Biochemist: The starting design is a nanobody against a DUF11 domain-containing protein from Actinomycetes.

The target sequence is: MRWMRGLAVWAAVLAAGAAAAPARAAGTAGEATEADLSYHGSAVMRGGRVDIGLTPSNHGPADVSDSTVRLRWSVPLAAGAQRLPAGCARTGRQEVVCRTGALAADGPGERIALRVWLRGRPTEVTMAVDTLWGGGAVDRNRSNDRQQVLVLDTGDAYFF

The nanobody sequence is: EVQLVESGGGLVQPGGSLRLSCAASGFTFSEVIMSWVRQAPGKGLEWVATIKQDPSDIDYVDSVKGRFTISRDNAKKSLYLQMNSLRAEDTAVYYCAKLRVGGNLTFSRGQGTLVTVSS

Here is the predicted structure of the unmutated complex.
Amino acid sequence: MRWMRGLAVWAAVLAAGAAAAPARAAGTAGEATEADLSYHGSAVMRGGRVDIGLTPSNHGPADVSDSTVRLRWSVPLAAGAQRLPAGCARTGRQEVVCRTGALAADGPGERIALRVWLRGRPTEVTMAVDTLWGGGAVDRNRSNDRQQVLVLDTGDAYFF
Amino acid sequence: EVQLVESGGGLVQPGGSLRLSCAASGFTFSEVIMSWVRQAPGKGLEWVATIKQDPSDIDYVDSVKGRFTISRDNAKKSLYLQMNSLRAEDTAVYYCAKLRVGGNLTFSRGQGTLVTVSS
Repeated sequence: MRWMRGLAVWAAVLAAGAAAAPARAAGTAGEATEADLSYHGSAVMRGGRVDIGLTPSNHGPADVSDSTVRLRWSVPLAAGAQRLPAGCARTGRQEVVCRTGALAADGPGERIALRVWLRGRPTEVTMAVDTLWGGGAVDRNRSNDRQQVLVLDTGDAYFF
Repeated sequence: EVQLVESGGGLVQPGGSLRLSCAASGFTFSEVIMSWVRQAPGKGLEWVATIKQDPSDIDYVDSVKGRFTISRDNAKKSLYLQMNSLRAEDTAVYYCAKLRVGGNLTFSRGQGTLVTVSS
């Protein structure tokens, strides 16, 4: 499929205002601002501590200068201080968000490594990873940017 | 430039109340997620509460739920924390923090306001 069929219609779209249509049902922004994000990595749990390493990837075609990934757990985080890396912040009882930095087309981004402490010492937890903000590139949510993993209290790595 | 200025801290007895305020400037306040975080002496930063762009979308750490109320006034570009039934373990420097979503994720906080709960 050729992206080179962009039409003069794009000039009129700016006047018709992204108000009329979903921001790109057939619009010019798709080929210029489309990105395809995915998240892969592993999680290890022992004694309520979860160590996560994840690598965001962008399958293109557009570069993304930054985006925001969201991590959620089926068990609340512990109330005390969490020692999150500088690009991450807690936003809820069961939620952390992290920035990805730049995601060049067709390449992996920088690995994100973080540790959280869950309340208690659960024998299992489900971790969900999804895109909170895709850098403004894609106006449709894609399911390949969503992951779930069941992590058991074993000290083994569970991959997603 | 982004500025966050916390105020309203002070010395209070256990069971007392305080209201913290955070004045924000240099960004579109209504578009950001706002949080309160605190740091007790010799401890790391602890998340206290978050209020999202939808002001009804609120969450608290369990130790303050039912005692603290986070709120925002988008017209005044202000974030608040009403703290009731204060306990000695609430003694900390309280910071307001912003997380912009939809643009660069930016974690910024002010200089903090000290709350001391002591008899």

With each chain numbered sequentially, rather than by an antibody scheme, how does the binder sit?

Structural biologist: Every structure and outcome here is a computational prediction, and none comes from an experiment. The binder's CDR2 and nearby framework meet a charged patch: its Asp59 and Asp62 form salt bridges with target Arg93, its Lys52 pairs with target Glu95, and its Trp47 lies against target Arg90, Gly92 and Arg93. CDR3 makes greasier contacts, around target Ala89, Val97 and Leu132. This is our initial working design, and each mutant is compared with the working design of the moment.

Biochemist: What does phenylalanine in place of Leu99 do?

Structural biologist: Leu99, in CDR3, rests on target Ala89. The modelled interaction is essentially unchanged. Phenylalanine keeps that contact while the pose shifts: binder Thr50 hydrogen-bonds to the backbone of target Thr91 and binder Val101 reaches target Trp133, but binder Lys52 approaches the similarly positive target Arg70. These effects may cancel.

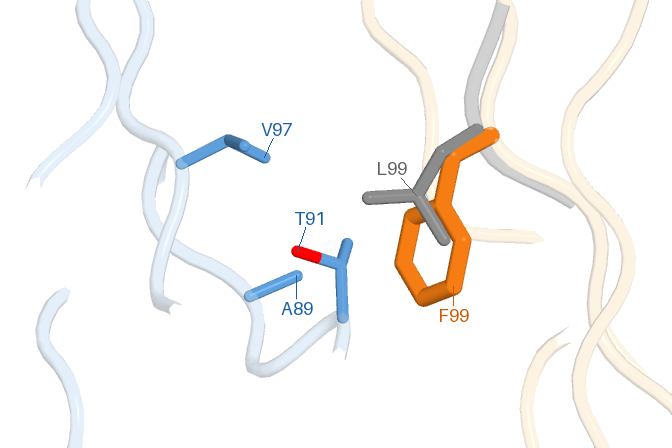
Phenylalanine (orange) in place of Leu99 (gray), with target Ala89, Thr91 and Val97 in blue. Dashes in these pictures mark polar contacts in a single prediction; some don't hold up in repeat predictions, and the text doesn't count them.

Biochemist: And asparagine in place of Gly103?

Structural biologist: This CDR3 glycine only grazes target Trp133. The calculation has no real preference. The pose moves, but asparagine merely brushes target Asp66 and Trp133, probably too lightly to matter.

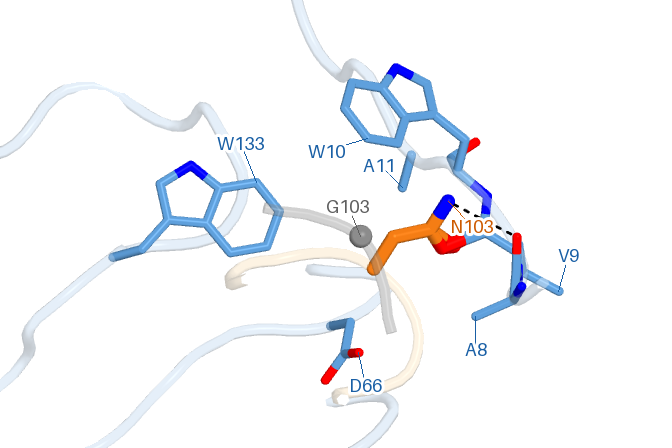
Asparagine in place of Gly103, with target residues including Trp10, Asp66 and Trp133.

Biochemist: What about isoleucine in place of Gly102, next door?

Structural biologist: Gly102 also skims target Trp133. Predicted binding stays about level, so glycine remains. Isoleucine does settle against the tryptophan, in a shifted pose, but an added contact need not bring a net gain.

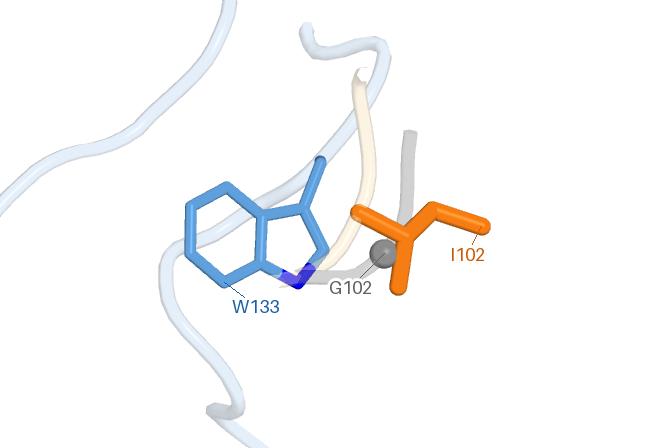
Isoleucine in place of Gly102 beside target Trp133, with the old binder laid onto the new pose.

Biochemist: How does glutamine in place of Leu99 fare?

Structural biologist: That replaces the leucine on target Ala89, and it is predicted to weaken binding greatly. No reliable pose emerges. Since phenylalanine is tolerated, the site probably needs a hydrophobic side chain, whereas a polar amide would shed water without finding a partner.

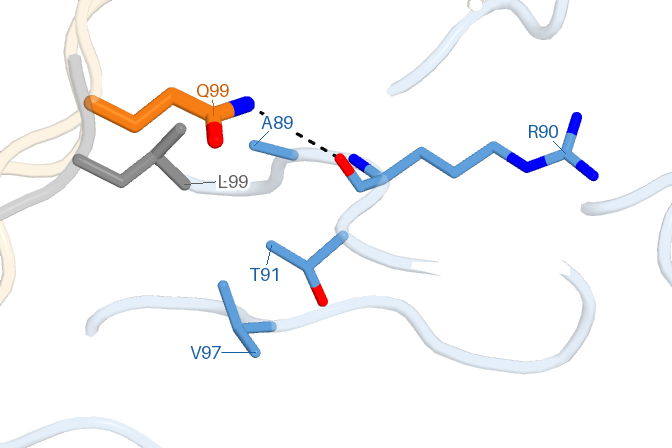
Glutamine in place of Leu99, with target Ala89, Arg90, Thr91 and Val97.

Biochemist: In CDR2, what happens with leucine in place of Asp59?

Structural biologist: Asp59 lies against target Gly92 and Arg93, pairing with the arginine's charge and hydrogen-bonding to its backbone. The modelled interaction gets much weaker, and the binder cannot be placed with confidence. Leucine is similar in size but can make neither polar interaction, which is the likely cause.

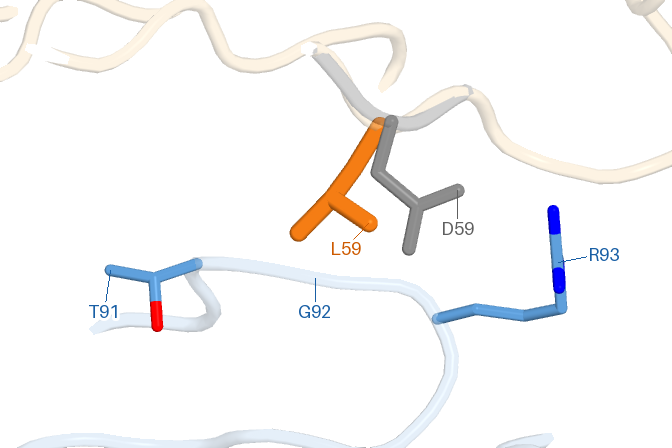
Leucine in place of Asp59, laid onto the earlier pose, with target Thr91, Gly92 and Arg93.

Biochemist: And valine in place of Asp59?

Structural biologist: The same contacts with target Gly92 and Arg93 are at stake. This mutant is heavily disfavored by the calculation, again without a dependable pose. A smaller hydrocarbon does no better, suggesting that lost polarity matters more than bulk.

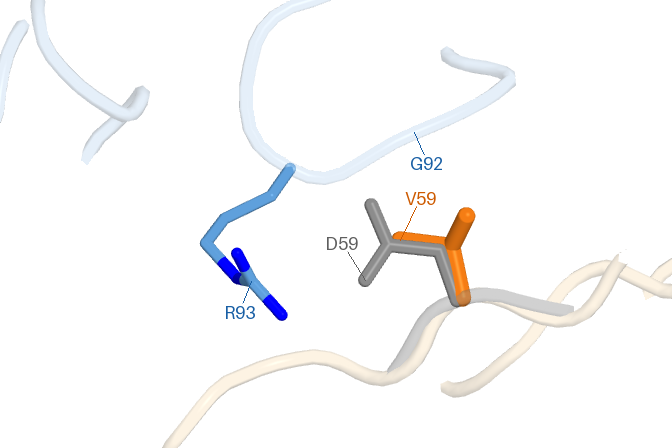
Valine in place of Asp59, laid onto the earlier pose, with target Gly92 and Arg93.

Biochemist: What does isoleucine in place of Val101 do?

Structural biologist: Val101, in CDR3, leans on target Leu132. The substitution is predicted to strengthen binding and enters the working design. Isoleucine keeps that contact and also reaches target Thr68 and Trp133. Its extra carbon seems to fill the surface better, even though binder Lys52 now sits near the like charge of target Arg70.

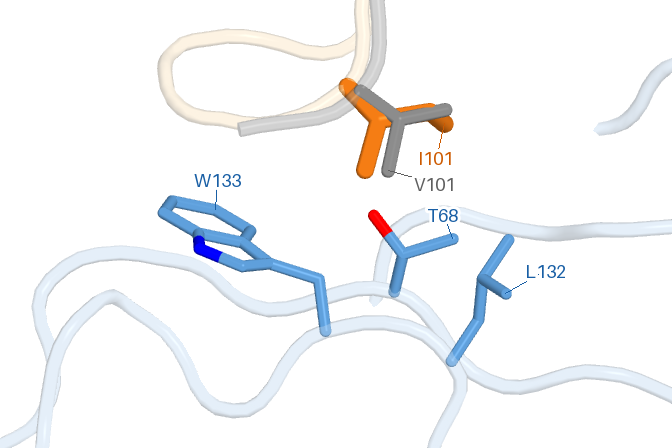
Isoleucine in place of Val101 by target Thr68, Leu132 and Trp133, with the old binder laid onto the new pose.

Biochemist: How about serine in place of Thr106?

Structural biologist: This CDR3 threonine has no consistent partner on the target. The modelled interaction hardly changes. Serine has only glancing contact with target Val13 and Leu14, so the missing methyl group probably contributes little.

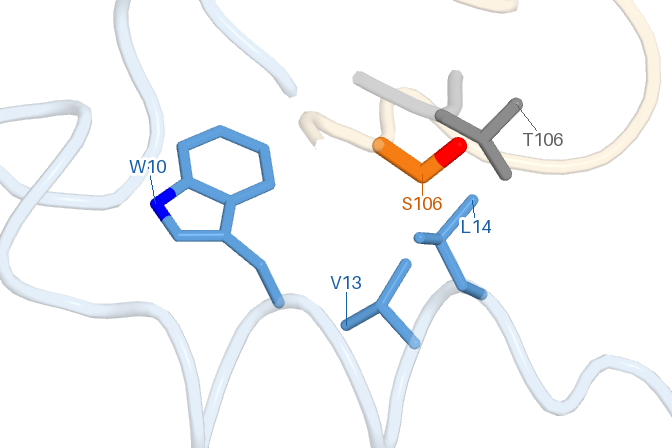
Serine in place of Thr106, with target Trp10, Val13 and Leu14.

Biochemist: And isoleucine in place of Thr106?

Structural biologist: Starting from the same unengaged threonine, the calculation is again indifferent. Isoleucine lies against target Arg99 without evident benefit. The position appears tolerant, and threonine stays.

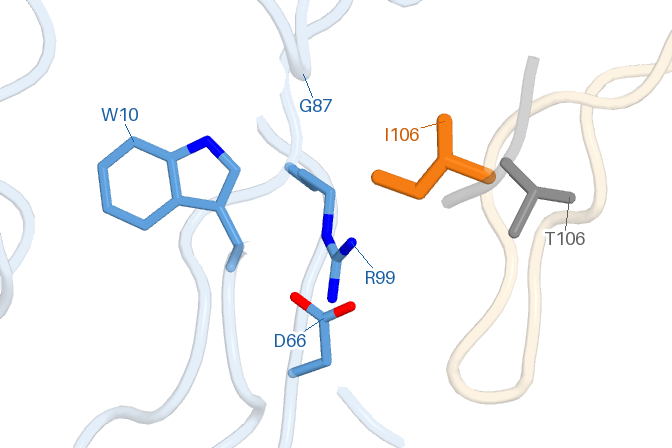
Isoleucine in place of Thr106, with target Trp10, Asp66, Gly87 and Arg99.

Biochemist: What happens with serine in place of Asp59?

Structural biologist: In the current working design, Asp59 contacts target Gly92 and Arg93 and hydrogen-bonds to the latter's backbone. The modelled interaction gets weaker. Serine preserves the hydrogen bond but loses the packing, the pose shifts, and binder Trp47 leaves target Thr91. A small polar group apparently does part of aspartate's job, which would explain a milder penalty than with leucine or valine.

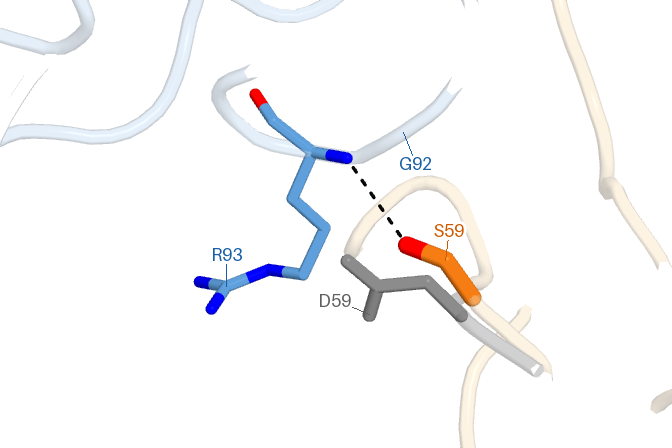
Serine in place of Asp59, with target Gly92 and Arg93.

Biochemist: What about histidine in place of Asn104?

Structural biologist: Asn104, in CDR3, lightly touches target Asp66 and Arg99. Predicted binding is much the same. Histidine only skims that aspartate, so its ring seems to find nothing useful.

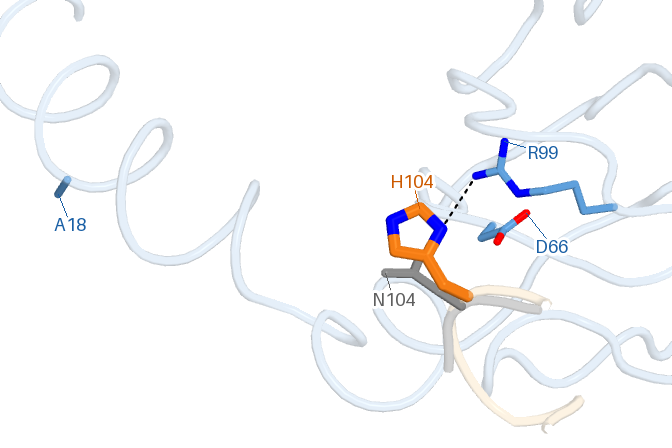
Histidine in place of Asn104, with target Ala18, Asp66 and Arg99.

Biochemist: And methionine in place of Gly103?

Structural biologist: Gly103 now sits at the fringe of target Asp66 and Trp133. The calculation neither favors nor disfavors the change. Methionine just brushes target Asp66 and Arg99 and, like asparagine here, appears to have no pocket to fill.

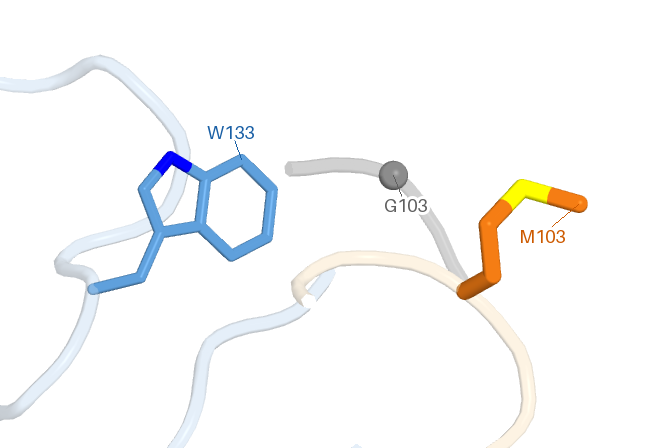
Methionine in place of Gly103, with target Trp133.

Biochemist: How does tyrosine in place of Thr50 fare?

Structural biologist: Thr50, in CDR2, sits against target Thr91. Predicted binding weakens sharply, leaving no trustworthy pose to inspect. A plausible reason is that the ring cannot fit where threonine meets the target strand.

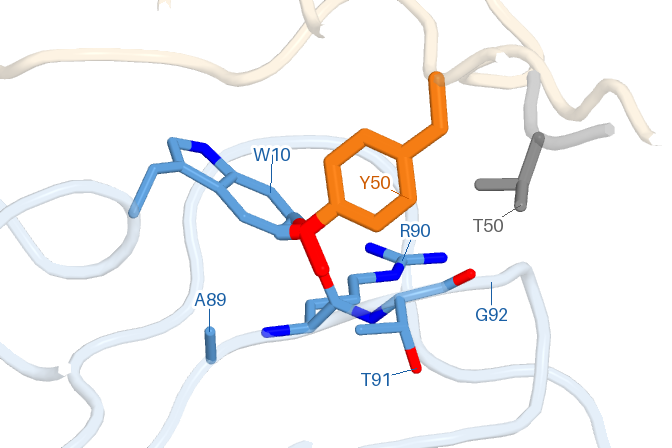
Tyrosine in place of Thr50, with target Trp10, Ala89, Arg90, Thr91 and Gly92.

Biochemist: What does isoleucine in place of Phe107 do?

Structural biologist: Phe107, in CDR3, rests against target Trp3 and Ala89. The calculation favors this mutant, so Ile107 joins Ile101 in the working design. The isoleucine has no persistent target contact in this model, and the contacts do not explain the gain.

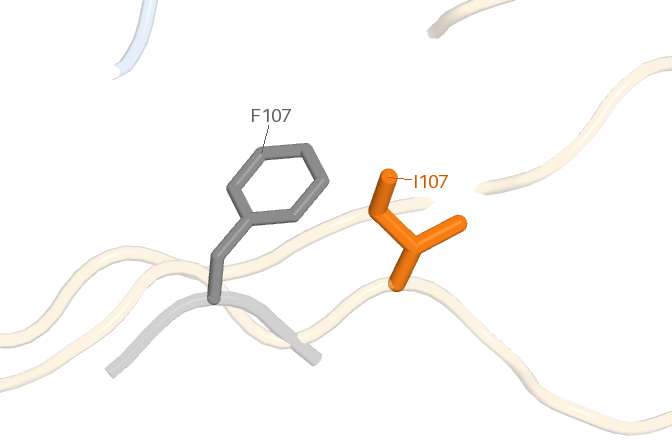
Isoleucine in place of Phe107, with the old binder laid onto the new pose and no target residue close enough to draw.

Biochemist: And valine in place of Leu105?

Structural biologist: This CDR3 leucine lies along target Val97, Cys98 and Arg99 in the starting design, though it has no stable contact in the current one. The modelled interaction gets far weaker. Valine meets target Arg99 in a shifted pose, while binder Glu46 trades contact with target Ala79 for a hydrogen bond to the backbone of target Gly80. Leucine's longer reach may matter, but these contacts do not account for so large a loss.

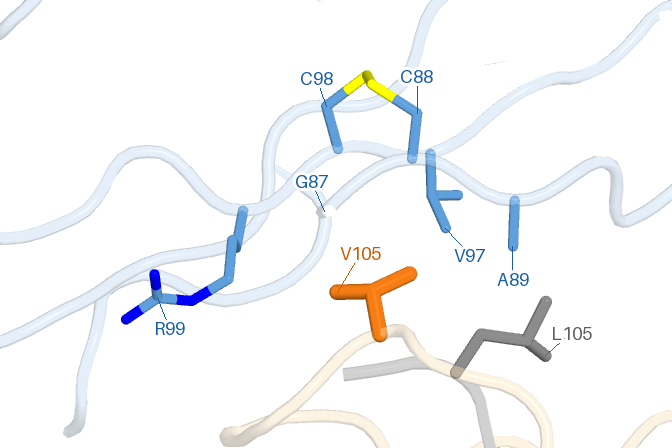
Valine in place of Leu105, with target residues including Val97, Cys98 and Arg99.

Biochemist: What about histidine in place of Thr50?

Structural biologist: The threonine still rests on target Thr91. Histidine is strongly disfavored by the calculation, and no convincing pose results. Taken with tyrosine, that suggests too little room for a ring, even one able to hydrogen-bond.

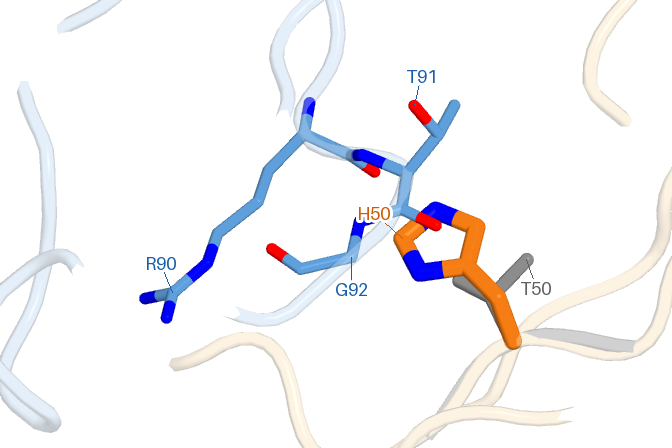
Histidine in place of Thr50, laid onto the earlier pose, with target Arg90, Thr91 and Gly92.

Biochemist: What happens with glycine in place of Asn104?

Structural biologist: At this stage Asn104 hydrogen-bonds to target Arg99. The modelled interaction gets stronger, and the working design takes on Gly104. Glycine itself only grazes target Asp66 and Trp133, but binder Leu105 regains target Val97. Binder Glu46 also exchanges target Ala79 for the Gly80 backbone bond, though that occurs in the disfavored Val105 mutant too. Since histidine here changes little, glycine's backbone freedom may be what lets the loop settle.

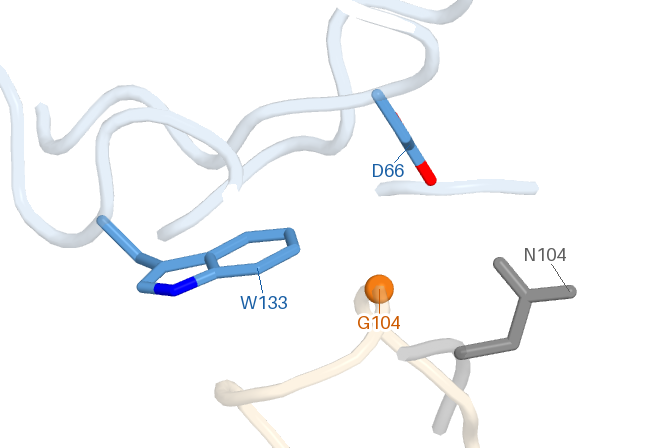
Glycine in place of Asn104 near target Asp66 and Trp133, with the old binder laid onto the new pose.

Biochemist: And tyrosine in place of Gly102?

Structural biologist: Gly102 still makes only faint contact with target Trp133. Tyrosine is predicted to strengthen binding and is kept. Its ring takes over that tryptophan from binder Ile101, whose backbone now hydrogen-bonds to target Thr68, while binder Thr50 bonds to the backbone of target Thr91. Isoleucine at position 102 also reaches the tryptophan but brings no gain, so an aromatic face may suit it better, although those mutants come from different working designs.

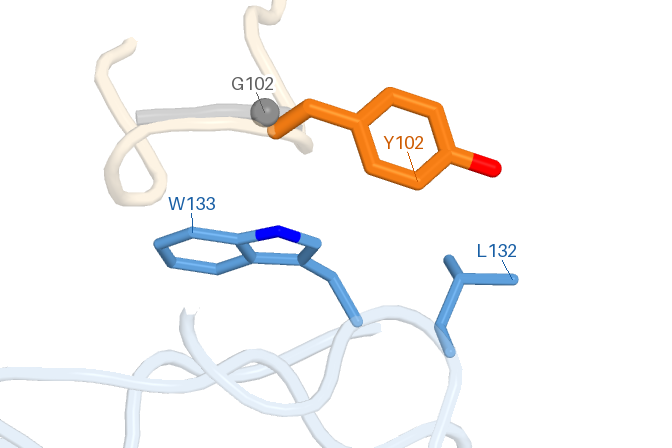
Tyrosine in place of Gly102, with target Leu132 and Trp133.

Biochemist: Which design comes out best overall?

Structural biologist: The one combining Ile101, Tyr102, Gly104 and Ile107, all in CDR3. Its predicted binding is far stronger than the starting design's, and its interface is modelled with confidence.

Its sequence is: EVQLVESGGGLVQPGGSLRLSCAASGFTFSEVIMSWVRQAPGKGLEWVATIKQDPSDIDYVDSVKGRFTISRDNAKKSLYLQMNSLRAEDTAVYYCAKLRIYGGLTISRGQGTLVTVSS

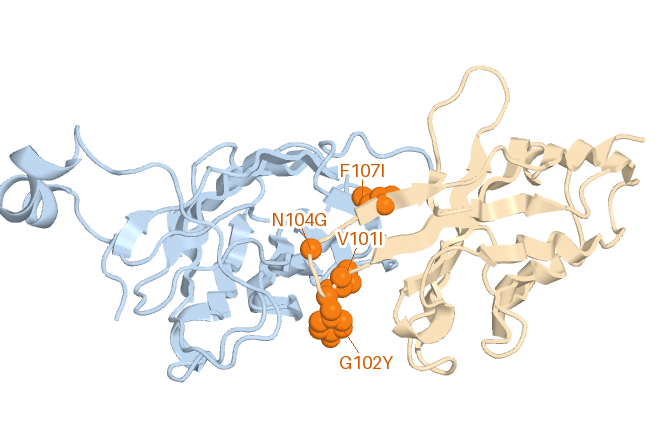
The whole final complex, with the target pale blue, the binder pale orange and the side chains that differ from the start as orange spheres.

Biochemist: So what does this target want from a binder?

Structural biologist: In CDR2, the predictions favor compact polar side chains: Thr50 against target Thr91, and Asp59 against target Gly92 and Arg93, each hydrogen-bonding to the target backbone. Around them, binder Trp47 covers target Arg90 through Arg93, binder Lys52 pairs with target Glu95, and binder Asp62 pairs with target Arg93 and Arg119, although no mutant tests those binder positions.

In CDR3, they favor hydrophobic coverage: Ile101 on target Thr68 and Leu132, Tyr102 on target Trp133, and Leu105 along target Val97 through Arg99. Binder position 99 accepts leucine or phenylalanine, 104 does best with glycine, and 107 prefers isoleucine, which meets target Ala89 in the final model. The substitutions at binder positions 103 and 106 make little difference. The predictions argue against rings at binder position 50, hydrocarbons or serine at 59, polar glutamine at 99, and shortening Leu105 to valine.